An antibody approaching this site on an SprT-like family protein from an unclassified Prevotella faces mixed chemistry. Tryptophan, methionine, leucine and phenylalanine side chains lie among charged groups and glycine-rich stretches of backbone, so the binder must cover greasy surfaces without stranding polar atoms away from both water and a partner.

Target: MNKITKEDIRVRYKEYNQLYFGNQLKYCKFSVQKMSWCEGMYTYKKEKDGIIEGRIWLTNDIDWTEETLREVIIHEMIHHYVKTIDRKWGGLFGHGRLFRRQCKRLKRDYGLTIRIHSRLPRINNK

Starting antibody Fv: VH: EVQLVESGGGLVKPGGSLKLSCAASGFTFSFYWMSWVRQTPEKRLEWVATIDPGGSETYYPDSVKGRFTISRDNAKNSLYLQMSSLRSEDTAMYYCARGGSYSSHYPVFEYWGQGTSVTVSS VL: EIVLTQSPALMAASPGEKVTITCSVSLSVSYGDIFWYQQKSETSPKPWIYGTSIPASGVPVRFSGSGSGTSYSLTISSMEAEDAATYYCQQLHDDTLTFGGGTKLEIK

Computed backbone of the complex, before any changes:
Amino acid sequence: MNKITKEDIRVRYKEYNQLYFGNQLKYCKFSVQKMSWCEGMYTYKKEKDGIIEGRIWLTNDIDWTEETLREVIIHEMIHHYVKTIDRKWGGLFGHGRLFRRQCKRLKRDYGLTIRIHSRLPRINNK
Amino acid sequence: EVQLVESGGGLVKPGGSLKLSCAASGFTFSFYWMSWVRQTPEKRLEWVATIDPGGSETYYPDSVKGRFTISRDNAKNSLYLQMSSLRSEDTAMYYCARGGSYSSHYPVFEYWGQGTSVTVSS
Amino acid sequence: EIVLTQSPALMAASPGEKVTITCSVSLSVSYGDIFWYQQKSETSPKPWIYGTSIPASGVPVRFSGSGSGTSYSLTISSMEAEDAATYYCQQLHDDTLTFGGGTKLEIK
């Protein structure tokens, strides 16, 4: 599934928000672009009224499977949760105690394993 | 190409102050955690400071907390380290390092600059 | 207060030898995040292994990382001359980040 679109992310974000986050996550923007430095990332913009506008990015040069899409999208959704609910990154580089608490919850409650560090195979996509 | 160029190092007396700069290019600076890491004359590596992509959260080891301040100007693609109350043990080569993006799955310090030398000597 | 102790501090190996460098952590790290860096003379360190066992891009397959709890290692299955360098381990636990003292590996 190497030609993902931002709609592919949006559909799964809505599904995973309902299934795994109790629909607690706020609106989030989505982008797809070639990113040689990461498989996915989460960015945000803080408006002057304190509202956090989050964005989830996925790279387009990985041979995505449903399993890897779910893991990486949920990984970024955890950042969105910690940033918008806890108003923090949750530790140095974003993967501290608050982030890992969500990883533990997801493993305990749903059997999901969300990795901090992974390397997925890249495709020669241009 | 990713480039990180440090400047502002020099010779300073104990108790003095110095401000280091790092000019970044070749990537979207505002996407990344940025750090200062130093290497002592004995070749020990020591983490000095880290700042999040938006500039709202900073992290320091106890050895420099209260004396050093990391900051960034995303409009200028620049990272800074304000050092005060300098001690002889702060003598080192100071590297600007690009950490992960907002939520990187890759190494914590992926790219390093060439460094700027700081000597604290009476 | 996490201290990383690398062993040995200095070693030499002949081409083809198996090399093991160890990194002992003073307290068990709850996240298991150990990173390794390679540094050659007059250059800045390069990422080598992250997440205990995941090689960085371009790292030869002869390098592997392993460990858990308080004991971690970097292994070269068959030493090559280009592997002569200083290797540093690094931990990230809670909001602290520390490096080991380094292991200088020389070719015989």

Every structure and binding effect described here is computed, not measured. Binder residues are labelled VH or VL and numbered sequentially along each chain; unlabelled residues belong to the target. Each trial mutates the incumbent, the best design so far, and is compared with it.

## Trial 1: VH H105G and VL D94S

VH H105G with VL D94S likely leaves complex formation unaffected. In CDR-H3, VH H105 only brushes E39, G40 and I116 through S118, and glycine still grazes H117. In CDR-L3, VL D94 skims R97, while serine finds no steady partner. Neither original side chain seems to contribute much, and the starting design stays.

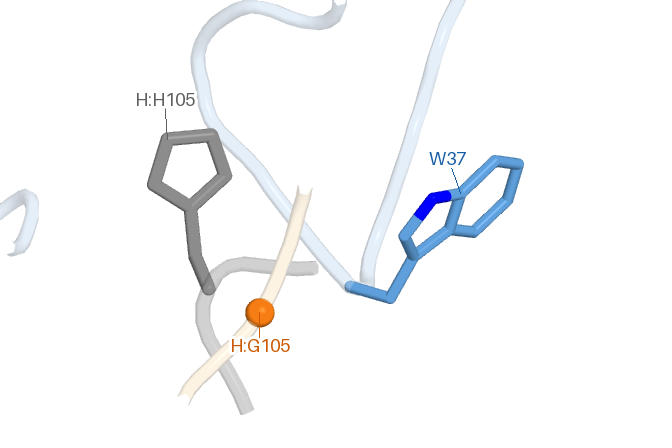
VH H105G near target W37, with the old binder laid onto the new pose, the old side chain gray, the new one orange and target residues blue. Each close-up shows one of several predicted models, with close polar atoms joined by dashes; the text goes by what most predictions agree on, which may be fewer bonds.

## Trial 2: VH S101G

In this model, VH S101G appears to leave the binder no better or worse at binding the target. This CDR-H3 serine only grazes W37 and C38, and glycine makes no lasting contact. There is probably little here to lose, and the mutation is dropped.

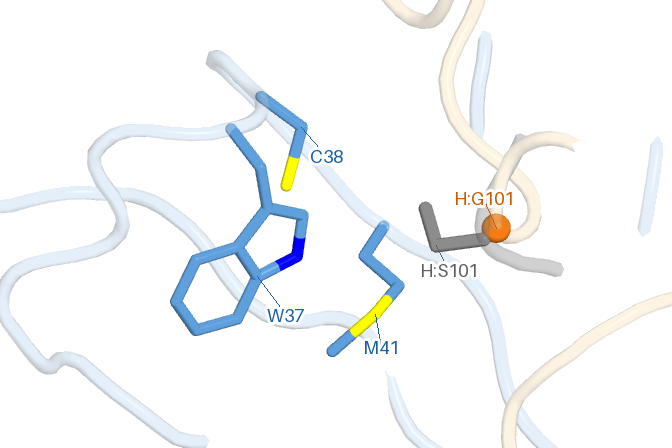
VH S101G with target W37, C38 and M41.

## Trial 3: VH Y32F and H105S

With VH Y32F and H105S, affinity is estimated to be higher than the incumbent's. In CDR-H1, VH Y32 hardly reaches W37, whereas phenylalanine, lacking the hydroxyl, rests against it. VH S105 trades the histidine's glancing contacts for a backbone hydrogen bond to H117, and VH Y106 now leans on H117 too. Either mutation could be responsible, and both are carried forward.

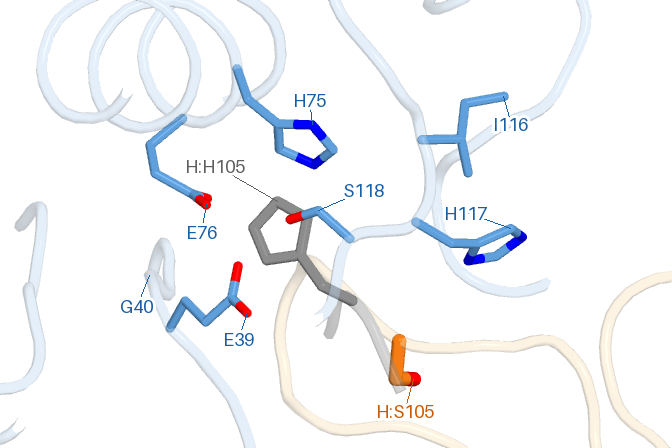
VH H105S among target E39, G40, H75, E76 and I116 through S118.

## Trial 4: VH F31S and E57D

The binder bearing VH F31S and E57D underperforms the incumbent by a wide margin in the prediction. VH F31 in CDR-H1 covers W37, M41 and W57, a hydrophobic patch that the small, polar serine abandons. In CDR-H2, VH D57 keeps the glutamate's salt bridge to K83 and its contacts with W89 but loses K88. Uncovering the patch is a plausible cost, though the pair does not isolate it. Neither is kept.

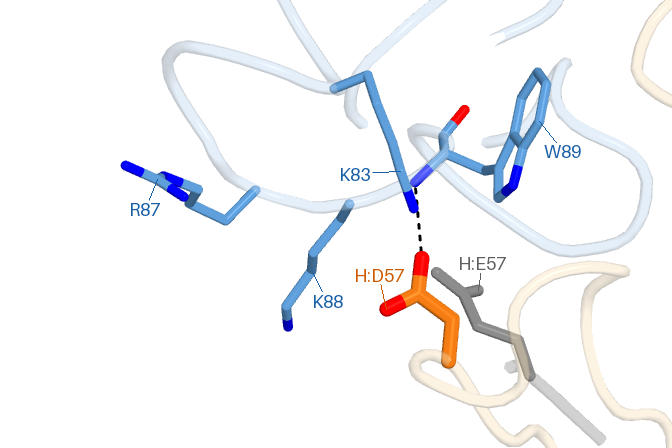
VH E57D beside target K83, R87, K88 and W89.

## Trial 5: VH E57D and Y106F

VH E57D with Y106F likely has little effect on complex formation. The shorter acid still pairs with K83 and touches W89, although the K88 contact and the hydrogen bond to W89's backbone go. VH F106 meets H117 as tyrosine does, suggesting that the hydroxyl is dispensable. The incumbent stands.

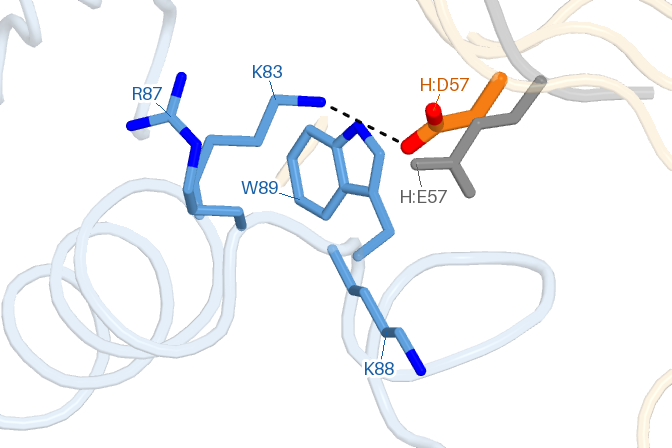
VH E57D with target K83, R87, K88 and W89.

## Trial 6: VH F31Y and E57D

VH F31Y with E57D appears, in this model, to bind about as well as the incumbent. Tyrosine keeps a ring against W37 and M41, though not W57, and VH D57 holds on to K83 and W89. The contrast with trial 4, which has the same aspartate, suggests that VH 31 needs a ring or similar bulk. Neither mutation is adopted.

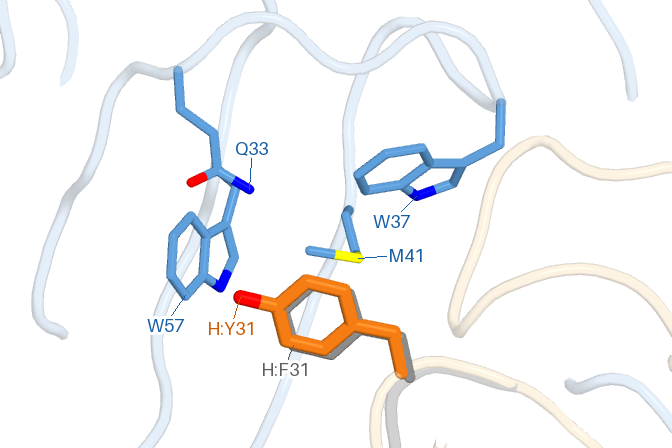
VH F31Y with target Q33, W37, M41 and W57.

## Trial 7: VH E57Y

The VH E57Y variant's affinity is estimated to be close to the incumbent's. Tyrosine replaces the K83 salt bridge with a hydrogen bond and still lies against W89. Hydrogen bonds from VH D52, S56 and S105 also disappear, without evident cost. A negative charge at VH 57 seems optional, but glutamate stays.

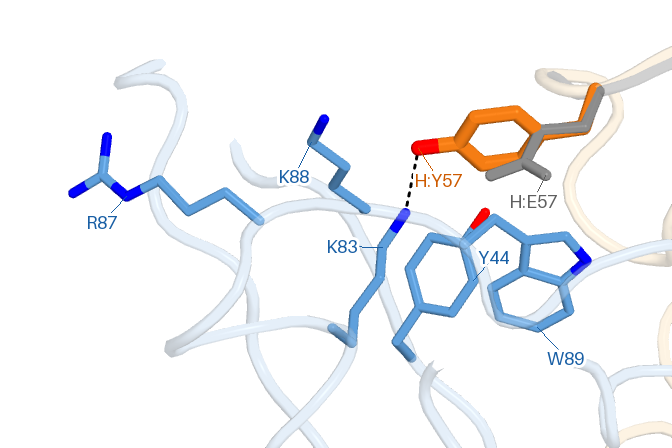
VH E57Y among target Y44, K83, R87, K88 and W89.

## Trial 8: VH S105Q and Y106F

The binder bearing VH S105Q and Y106F is predicted to perform like the incumbent. Glutamine gives up the backbone hydrogen bond to H117 and only skims E39, I116 and S118. The ring at VH 106 moves from H117 to S36, W37 and C38. CDR-H3 may have more than one comparable way to settle, and the incumbent remains.

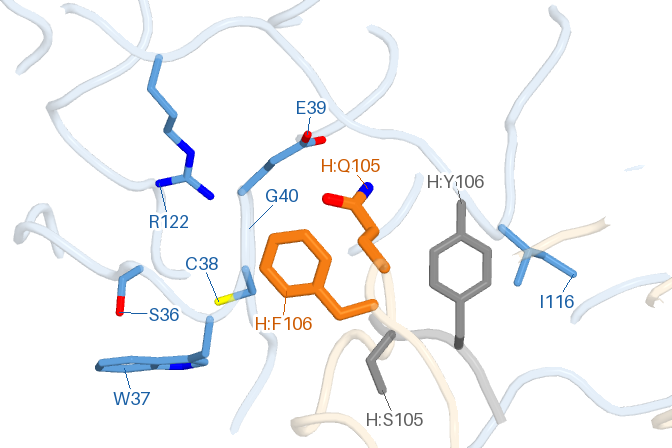
VH S105Q and Y106F with target S36 through G40, I116 and R122.

## Trial 9: VH S101G and S104G

VH S101G with S104G likely favors complex formation. Both CDR-H3 serines make only faint contacts, around C38. Afterward, VH G101 grazes F93 and H95, and VH G104 makes a backbone hydrogen bond to R119. Between them, VH S103 exchanges its hydrogen bond to E76 for a backbone-to-backbone one with E39, and settles against G40.

Glycine allows backbone angles that serine resists, which may let the loop fit more closely. VH S101G alone made no difference in an earlier background, so the gain could come from VH S104G or from the combination. Both join the incumbent.

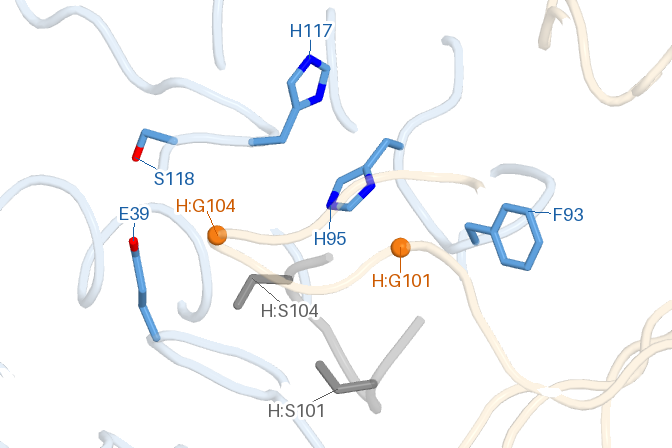
VH S104G and S101G near target E39, F93, H95, H117 and S118, with the old binder laid onto the new pose.

## Trial 10: VH E57S and VL Y31R

In this model, VH E57S with VL Y31R appears to make binding neither better nor worse. Serine loses the K83 salt bridge and only brushes W89. In CDR-L1, VL Y31 lies against R100 and I116, while arginine finds no stable contact. The contacts do not explain why such losses cost so little. The pair is set aside.

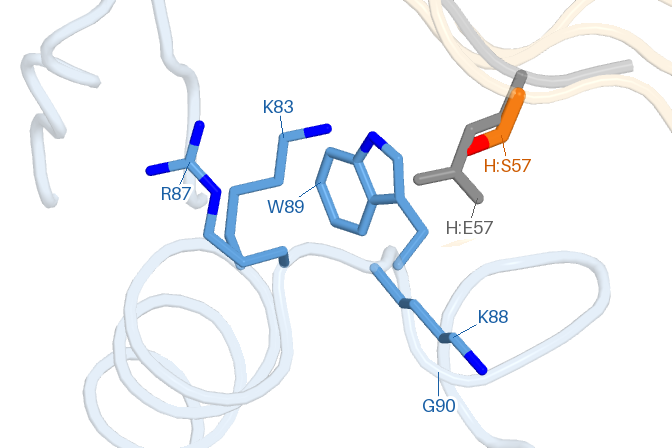
VH E57S with target K83 and R87 through G90.

## Trial 11: VL Y31D and D33Q

Affinity with VL Y31D and D33Q is estimated to be near the incumbent's. Aspartate gives up the tyrosine's contacts with R100 and I116 and merely skims H117, as VL 33 does before and after its mutation. This part of CDR-L1 appears to bear little load, and neither change is retained.

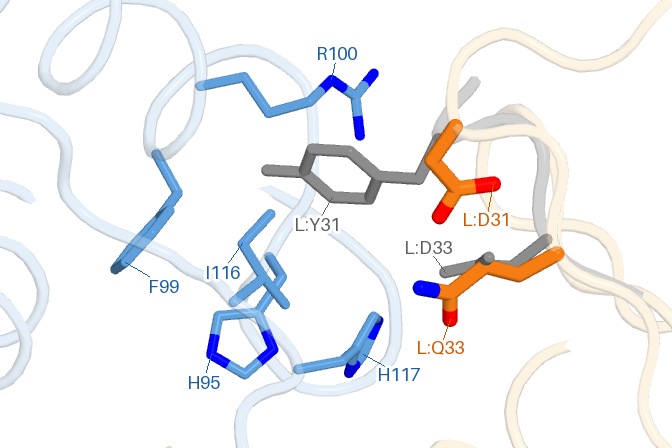
VL Y31D and D33Q with target H95, F99, R100, I116 and H117.

## Trial 12: VH F31Y and S56G

The binder bearing VH F31Y and S56G roughly matches the incumbent in the prediction. Tyrosine covers W37, M41 and W57 just as phenylalanine does, again suggesting that either ring serves. Glycine removes the CDR-H2 serine's hydrogen bond to Y44, apparently a dispensable one. The incumbent is unchanged.

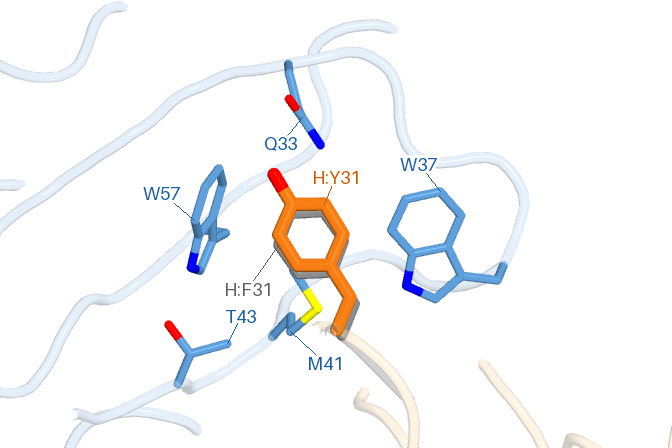
VH F31Y with target Q33, W37, M41, T43 and W57.

## Trial 13: VH G104Q

VH G104Q likely leaves complex formation much as it is. The backbone hydrogen bond to R119 goes, as does the one between VH S103 and E39, but glutamine lies against C38, E39 and S118. These new contacts may offset the losses, so glycine is not the only workable residue here, though it stays.

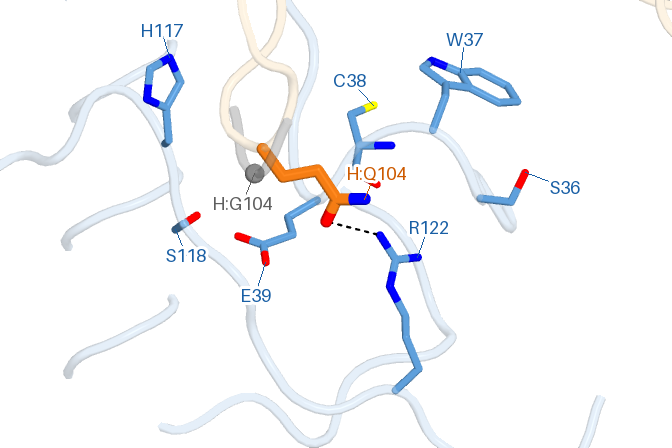
VH G104Q among target S36 through E39, H117, S118 and R122.

## Trial 14: VH T50I and G101E

In this model, VH T50I with G101E appears to leave the binder worse at binding the target. In CDR-H2, isoleucine meets L92 and F93 as threonine does. Glutamate presses against W37, C38 and M41, while VH Y102 loses W37 and VH Y59 loses its hold on G91. A charge on this nonpolar patch could be costly, as could extra bulk at VH 50; the trial cannot separate them. Both are discarded.

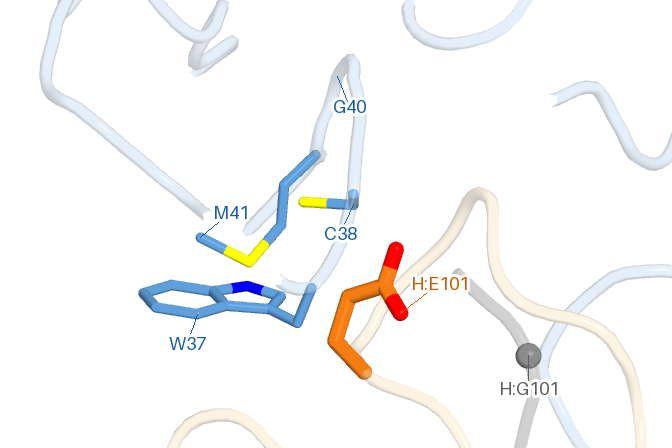
VH G101E against target W37, C38, G40 and M41, with the old binder laid onto the new pose.

## Trial 15: VH G54N

The VH G54N variant's affinity is estimated to exceed the incumbent's. The CDR-H2 glycine hardly reaches Y44, whereas asparagine rests against it and hydrogen bonds to its backbone. Asparagine tolerates many of the turn shapes that glycine adopts, so it plausibly adds a contact without straining the loop. This lone mutation earns the credit and is carried forward.

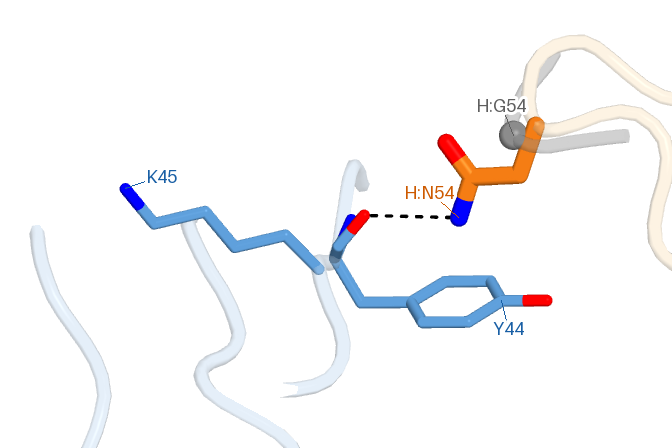
VH G54N beside target Y44 and K45.

## Trial 16: VH F32Y and E57D

The binder bearing VH F32Y and E57D is predicted to fall far behind the incumbent. The restored tyrosine still meets W37. Aspartate keeps K83 and W89 but loses the glutamate's hydrogen bond to the G90 backbone, and VL D95 no longer lies against L92. These modest changes do not explain so large a drop. Earlier tolerance of VH E57D casts suspicion on the hydroxyl at VH 32, but the background has since changed. Neither is kept.

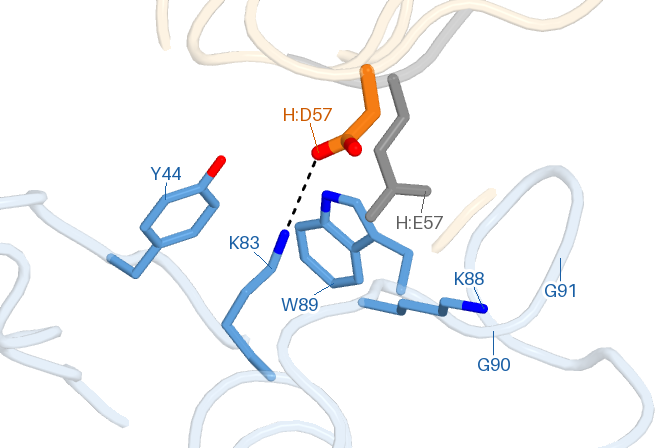
VH E57D with target Y44, K83 and K88 through G91.

## Trial 17: VH S103D and Y106N

VH S103D with Y106N likely makes little difference to complex formation. Aspartate stays against G40 and H75, but loses the backbone bond with E39 and sits near the like charge of E76. Asparagine leaves the tyrosine's partners, H117 and R119, to hydrogen bond with the W37 backbone. Meanwhile VL D33 and F35 engage H117, perhaps compensating. The incumbent holds.

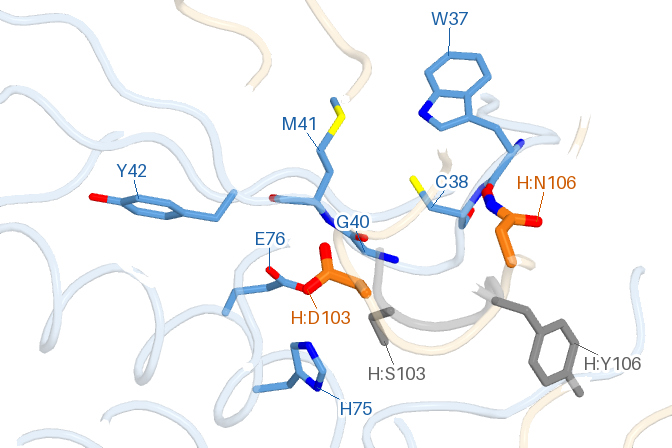
VH S103D and Y106N with target W37, C38, G40, M41, Y42, H75 and E76.

## What the target wants

The best design comes from trial 15 and carries VH Y32F, G54N, S101G, S104G and H105S. It is predicted to bind far better than the start, with a confidently modelled interface.

Final Fv: VH: EVQLVESGGGLVKPGGSLKLSCAASGFTFSFFWMSWVRQTPEKRLEWVATIDPNGSETYYPDSVKGRFTISRDNAKNSLYLQMSSLRSEDTAMYYCARGGGYSGSYPVFEYWGQGTSVTVSS VL: EIVLTQSPALMAASPGEKVTITCSVSLSVSYGDIFWYQQKSETSPKPWIYGTSIPASGVPVRFSGSGSGTSYSLTISSMEAEDAATYYCQQLHDDTLTFGGGTKLEIK

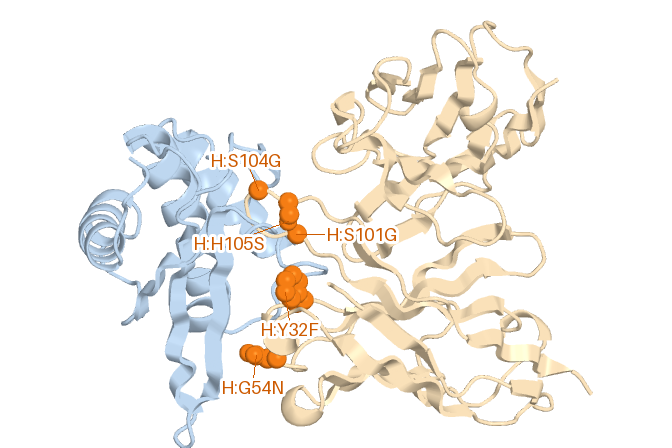
The final complex, with the target pale blue, the binder pale orange and side chains that differ from the start as orange spheres.

The predictions favor aromatic cover for the W37, M41 and W57 patch: phenylalanine or tyrosine at VH 31, supported by VH F32 and Y102. A second hydrophobic patch, L92 and F93, is enclosed by VH W33, W47, T50 and Y59 with VL L92 and D95, though these positions are largely untested.

Between and beside those patches, the models favor compact residues that make backbone hydrogen bonds. Asparagine at VH 54, reaching Y44, is the clearest case. In CDR-H3, VH G101, S103 and S105 bond with H95, E39 and H117, although the loop accepts several substitutions. VH 57, VH 106 and VL 31 also tolerate varied side chains, and the K83 salt bridge appears optional.

The predictions argue against stripping the ring from VH 31. They also warn against two pairs whose members cannot be blamed individually: VH T50I with G101E, and VH F32Y with E57D.